Designing a minibinder against a Bacteroidota sorting domain protein

The target is a secretion system C-terminal sorting domain-containing protein from unclassified Bacteroidota.

Target sequence: MFFVLFARSRLSYPNPSSGQVTVRYALPEAAHVEMALFDMLGRRMQELASESQSARSHRLTFDTEGLSSGMYFIHMRADDFTATQAVTIVK

Starting binder: DVEFSRYLSFTFKTKDGKYYYALILYSEDGKVKKMMVIEITEEESKEYKSGNASVMIELFNRVKQ

Predicted structure:
Amino acid sequence: MFFVLFARSRLSYPNPSSGQVTVRYALPEAAHVEMALFDMLGRRMQELASESQSARSHRLTFDTEGLSSGMYFIHMRADDFTATQAVTIVK
Amino acid sequence: DVEFSRYLSFTFKTKDGKYYYALILYSEDGKVKKMMVIEITEEESKEYKSGNASVMIELFNRVKQ
């Protein structure tokens, strides 16, 4: 199973200017997707997805308003496939 | 502002039974700029897949050395 995971910033400035992160990925086959955001101390900050998803390209957007500046990891599991992407939030 | 890191990581196993951790750096246009790979243990691979944050961070730091 092969797919691509990456995140892009979409910011609303100034107010309500909490940043948004868009994660794009493609599933080559339907899978149960679990996706979560972690900080550098290993704390689970947010559940981003926990559901079955179809075989296609997906977009998921989450708000960074409650997050401090710093590096975070987006961890994705799609059935037996696992990948992690680092993201830096700057406030 | 939110800045994306273009690092993507994953683990894989080869036919000879060895486990690896790969870290890929992408450019903004989606091309691979750098690929780094280290050999890891089966236990590290399992812990990465389970979402163990300590292992995810450790492997990320180790492969960049």

Every structure and binding effect here is computed rather than measured.

Problem: Do p.Glu3Asp and p.Tyr48Trp tighten predicted binding over the baseline, the starting binder?

Solution: No, they loosen it. They shorten an acid in the binder's opening loop and enlarge a ring in its first helix. Neither design docks convincingly, so contacts offer no explanation.

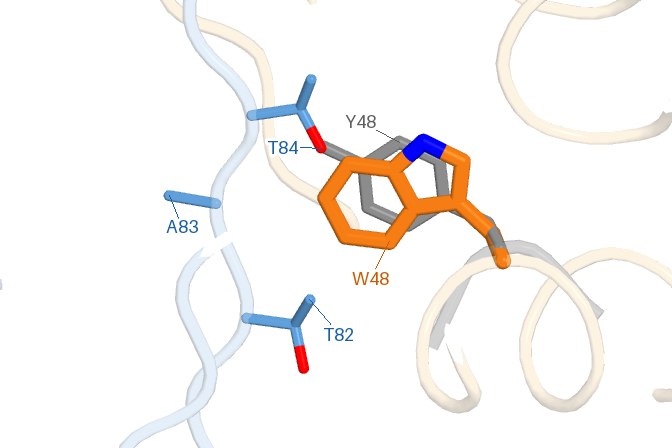
The p.Tyr48Trp edit near target Thr82, Ala83 and Thr84, with old side chains gray, new ones orange and target residues blue. The close-ups each come from a single predicted structure, whose polar contacts are dashed; the discussion ignores those that don't recur across predictions.

Problem: Should p.Glu3Asp with p.Phe60Tyr make the binder stick better?

Solution: No, predicted binding worsens. With the shorter acid and an added hydroxyl in the second helix, the binder still has no reliable placement.

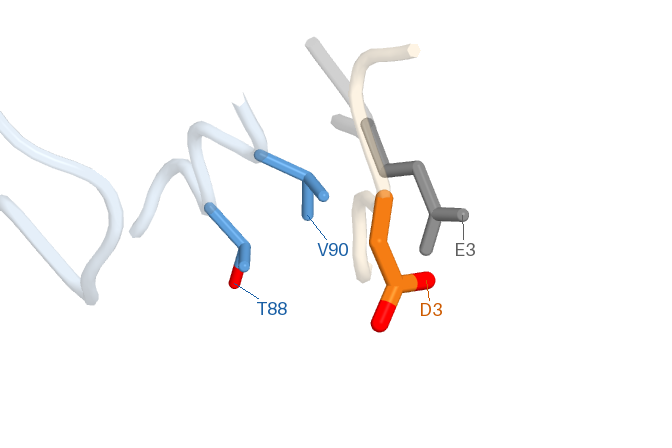
The p.Glu3Asp edit near target Thr88 and Val90, with the old binder overlaid on the new pose.

Problem: Are p.Val2Tyr and p.Tyr48Asp neutral for predicted binding?

Solution: No, they are detrimental. The opening loop gains a ring and the first helix trades one for a charge, but docking remains too uncertain to say why.

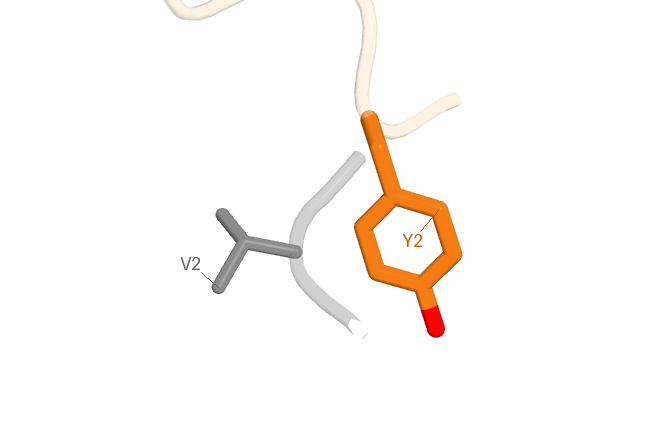
The p.Val2Tyr edit, old binder overlaid on the new pose, with no target residue close enough to draw.

Problem: Is the p.Lys49Arg, p.Ala53Gly design predicted to bind more tightly than the baseline?

Solution: Yes, far more tightly, and it becomes the baseline. A credible pose appears. First-helix Arg49 hydrogen-bonds to the target's Asp80 backbone and rests on Thr82, while second-helix Gly53 grazes target Phe38 and Gly42. Arginine's broad hydrogen-bonding tip and glycine's small size may both help.

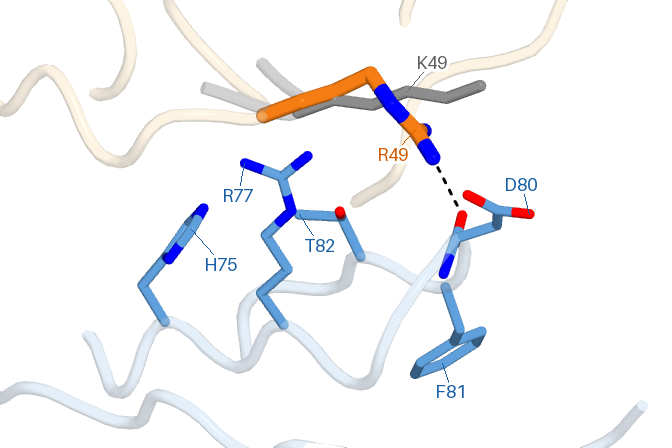
The p.Lys49Arg edit near target Arg77, Asp80 and Thr82.

Problem: Would p.Tyr7Met and p.Met56Ile be expected to improve binding?

Solution: Yes, and both carry forward. In the binder's first strand, Met7 gives up tyrosine's backbone bonds to target Gln85 and Ala86, but keeps touching Ala86 and reaches Phe73. Second-helix Ile56 covers target Phe38 and His75, as methionine did. Binder Phe4, Tyr48 and Phe60 also gain packing, suggesting a snugger hydrophobic fit.

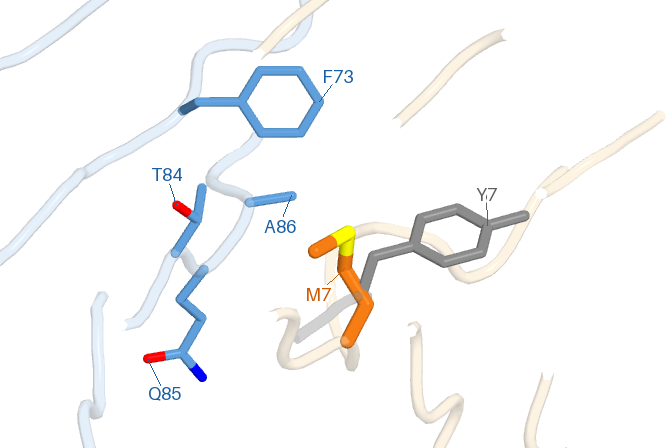
The p.Tyr7Met edit beside target Phe73, Gln85 and Ala86.

Problem: Do p.Phe4Ile, p.Ser9Asp and p.Ile56Phe leave predicted binding unchanged?

Solution: No, it falls sharply, and the pose becomes unreliable. In the baseline, loop residue Phe4 touches target Met71, first-strand Ser9 pairs backbones with Thr84, and Ile56 sits on Phe38 and His75. Crowding at 56 or charge at 9 could be responsible.

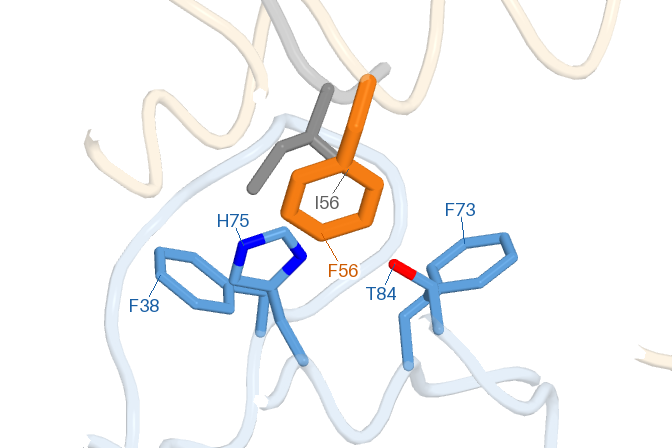
The p.Ile56Phe edit near target Phe38, Phe73 and His75.

Problem: Do p.Phe10Ile, p.Tyr48Ala and p.Ser50Glu give tighter modelled binding?

Solution: No, much looser, with no dependable pose. First-strand Phe10 had rested on target Ala83, and first-helix Ser50 had brushed Arg77. Tyr48 had packed against target His75 and Thr82 and hydrogen-bonded to His75 and Thr84. Losing its ring and hydroxyl is a plausible, unisolated cause.

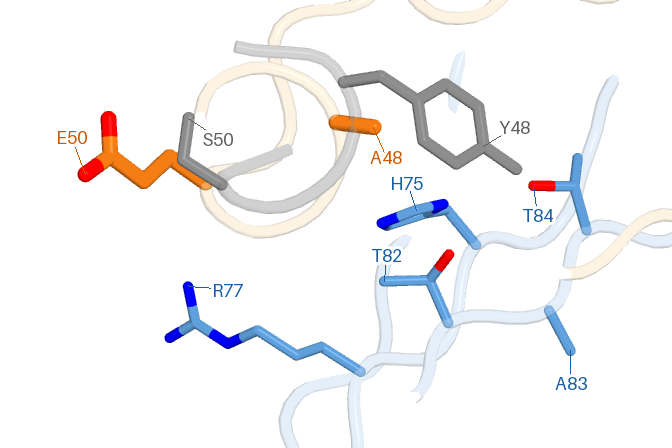
The p.Tyr48Ala and p.Ser50Glu edits near target His75, Arg77, Thr82 and Thr84.

Problem: Should p.Ser9Tyr with p.Ile57Ser strengthen the binder's hold?

Solution: No, predicted binding is far worse. Tyr9 keeps the backbone pairing with target Thr84 and adds packing. In the second helix, Ser57 replaces isoleucine's packing on target Met40, Gly42 and Phe73 with a hydrogen bond to the Met40 backbone, probably a poor trade on this greasy patch.

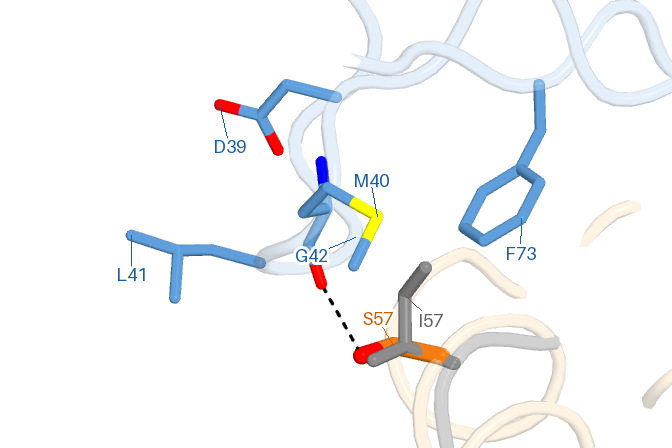
The p.Ile57Ser edit beside target Met40, Gly42 and Phe73.

Problem: Are p.Ser54Pro, p.Ile57Val and p.Val63Ala, all in the second helix, predicted to be neutral?

Solution: No, they are beneficial and join the baseline. Pro54 settles onto target Gly42, which serine only skimmed. Val57 leaves Gly42 but keeps Met40 and Phe73, and position 63 makes no lasting contact either way. Proline and valine may share this nonpolar surface more comfortably.

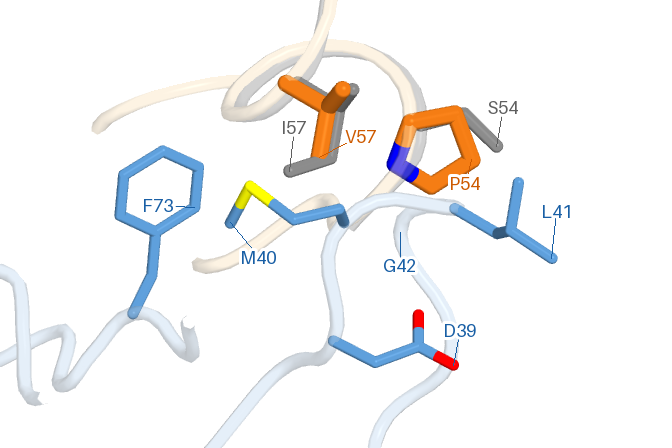
The p.Ile57Val and p.Ser54Pro edits beside target Met40, Gly42 and Phe73.

Problem: Is the p.Ser5Asp, p.Leu8Ile design predicted to bind more tightly?

Solution: No, about as tightly, so the baseline stays. Loop residue Asp5 trades a glancing touch on target Ala86 for a hydrogen bond to Thr88. First-strand Ile8 packs on Gln85 like leucine. Binder Arg6 nears target Arg8, and the like charges may offset any gain.

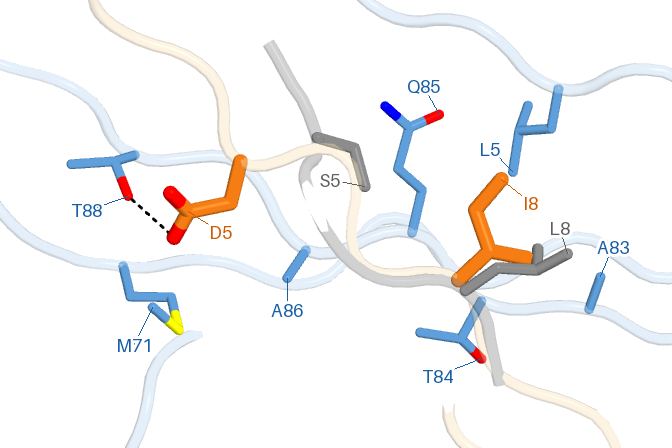
The p.Leu8Ile and p.Ser5Asp edits near target Gln85, Ala86 and Thr88.

Problem: Would p.Phe12Tyr and p.Asn52Asp be expected to help the binder stick?

Solution: No, predicted binding worsens. Neither position, in the first strand and a loop respectively, steadily touches the target before or after. Binder Met7 and Leu8 lose packing on target Phe73 and Gln85, so the effect may be indirect.

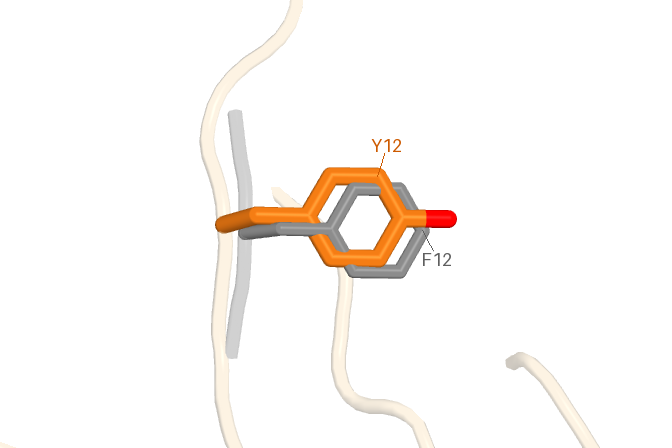
The p.Phe12Tyr edit, with no target residue close enough to draw.

Problem: Are p.Glu3Val and p.Met7Lys neutral for modelled binding?

Solution: No, they are detrimental. Where glutamate only grazed target Thr88, Val3 packs on Val21 and Val87 through Ile89. Lys7 pairs backbones with Ala86 but drops methionine's contacts with Phe73 and Gln85. A charge may suit that largely nonpolar spot poorly.

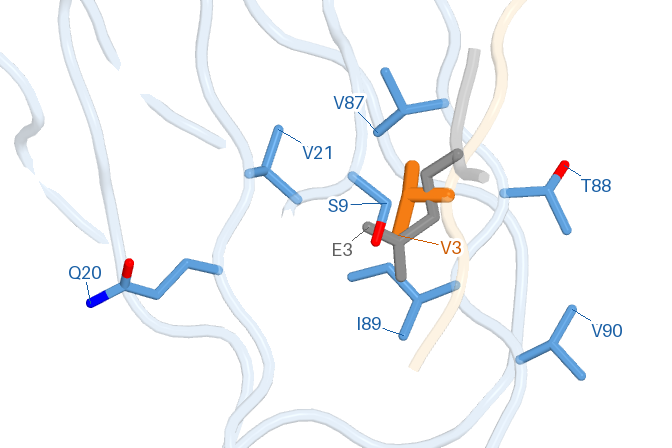
The p.Glu3Val edit beside target Val21, Val87, Thr88 and Ile89.

Problem: Do p.Ser5Thr and p.Phe10Leu tighten predicted binding?

Solution: No, they loosen it. Thr5 turns a light touch on target Ala86 into packing, with backbone bonds to Gln85 and Ala86. Leu10 still grazes Thr82 but no longer Ala83, and binder Met7 leaves Phe73. These contacts do not clearly explain the decline.

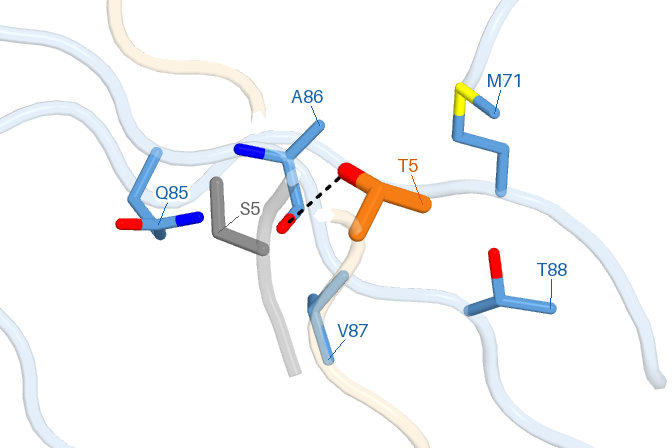
The p.Ser5Thr edit beside target Gln85, Ala86 and Thr88.

Problem: Should p.Asp1Ser, p.Leu8Ile and p.Glu58Ser improve binding?

Solution: No, the prediction stays roughly level, and the baseline stands. The binder's previously free first residue pairs backbones with target Val90, Ile8 keeps Gln85, and second-helix position 58 still lacks steady contact. Gains at the tip may balance binder Met7 slipping off target Phe73 and Ala86.

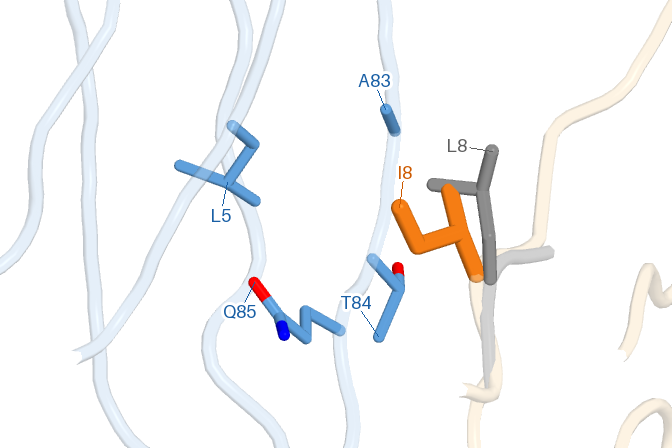
The p.Leu8Ile edit near target Thr84 and Gln85.

Problem: Are p.Ser9Asp and p.Phe60Ile predicted to be neutral?

Solution: No, they are strongly detrimental, and the pose shifts. Asp9 still hydrogen-bonds to target Thr84, but serine's backbone pairing is gone, as is binder Tyr48's bond to that backbone. Ile60 keeps target Phe73 but loses Met71. Disturbed strand pairing and reduced hydrophobic cover could both contribute.

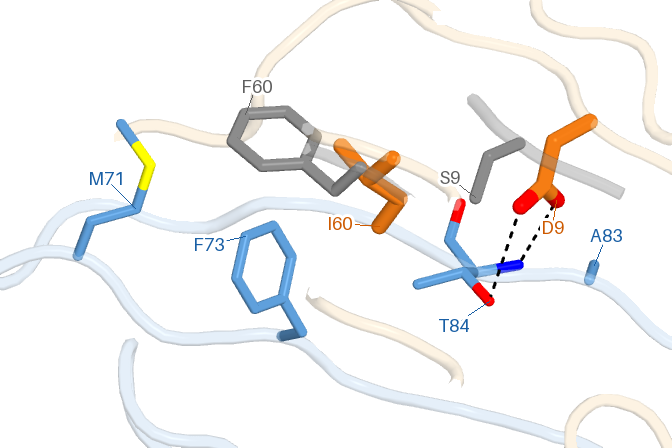
The p.Ser9Asp and p.Phe60Ile edits near target Met71, Phe73 and Thr84.

Problem: Is the p.Tyr48Arg, p.Arg49Lys, p.Phe60Tyr design predicted to bind more tightly?

Solution: No, far less tightly. Arg48 hydrogen-bonds to target His75, Thr82 and Thr84 but loses tyrosine's packing on Thr82. Lys49 gives up the Asp80 bond for contacts with target Arg77, and Tyr60 adds Met40 to Met71 and Phe73. Positive charge near Arg77, or a hydroxyl among hydrophobic residues, may be costly.

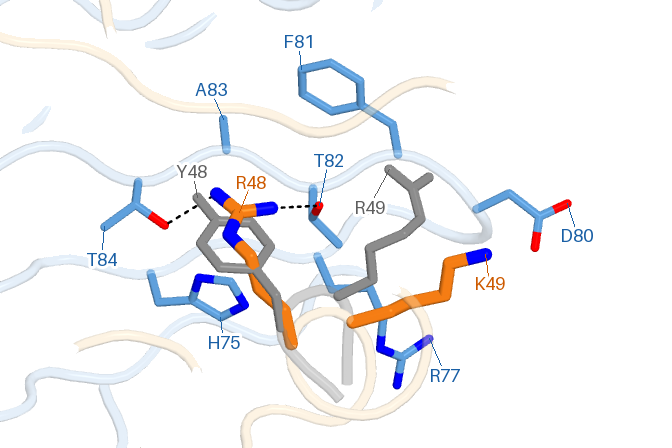
The p.Tyr48Arg and p.Arg49Lys edits near target His75, Arg77, Asp80, Thr82 and Thr84.

Problem: Would p.Leu8Ile with p.Ile56Glu be expected to make the binder stick better?

Solution: No, predicted binding is much worse. Ile8 leaves target Gln85 and merely brushes Thr84. Glu56 hydrogen-bonds to His75 and Thr84 but abandons Phe38. Since p.Leu8Ile appears in two neutral designs, burying an acid against aromatic rings is the likelier cause.

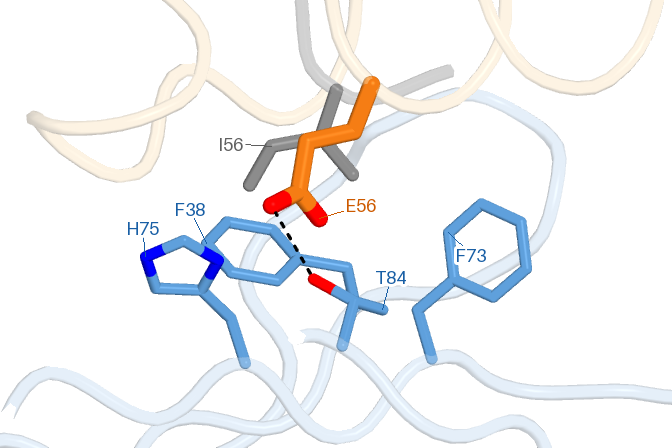
The p.Ile56Glu edit beside target Phe38, Phe73, His75 and Thr84.

The best design carries p.Tyr7Met, p.Lys49Arg, p.Ala53Gly, p.Ser54Pro, p.Met56Ile, p.Ile57Val and p.Val63Ala. It docks confidently and is predicted to bind far better than the start.

Final binder: DVEFSRMLSFTFKTKDGKYYYALILYSEDGKVKKMMVIEITEEESKEYRSGNGPVIVELFNRAKQ

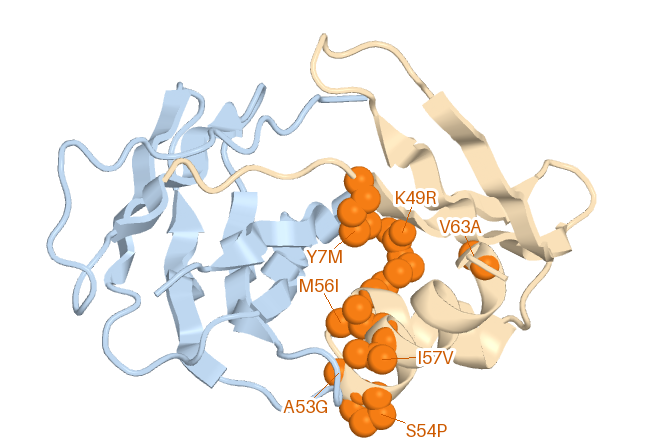
The final complex, target pale blue and binder pale orange, with side chains that differ from the start as orange spheres.

The predictions favor nonpolar cover over target Phe38, Met40, Gly42, Met71 and Phe73, supplied by binder Met7, Pro54, Ile56, Val57 and Phe60, with a tiny Gly53 alongside. Near target His75, Asp80, Thr82 and Thr84, they favor side chains that both pack and hydrogen-bond, namely binder Tyr48 and Arg49. Binder Ser9 pairs backbones with target Thr84, while Leu8 rests on Gln85.

They disfavor charge at binder positions 7, 9 and 56, bulky rings at 9 and 56, serine at 57, and the tested replacements for Tyr48 and Phe60. Extra hydrogen bonds or contacts at the binder's tip do not ensure better predicted binding. Because every design combines edits, these preferences for individual positions remain inferences.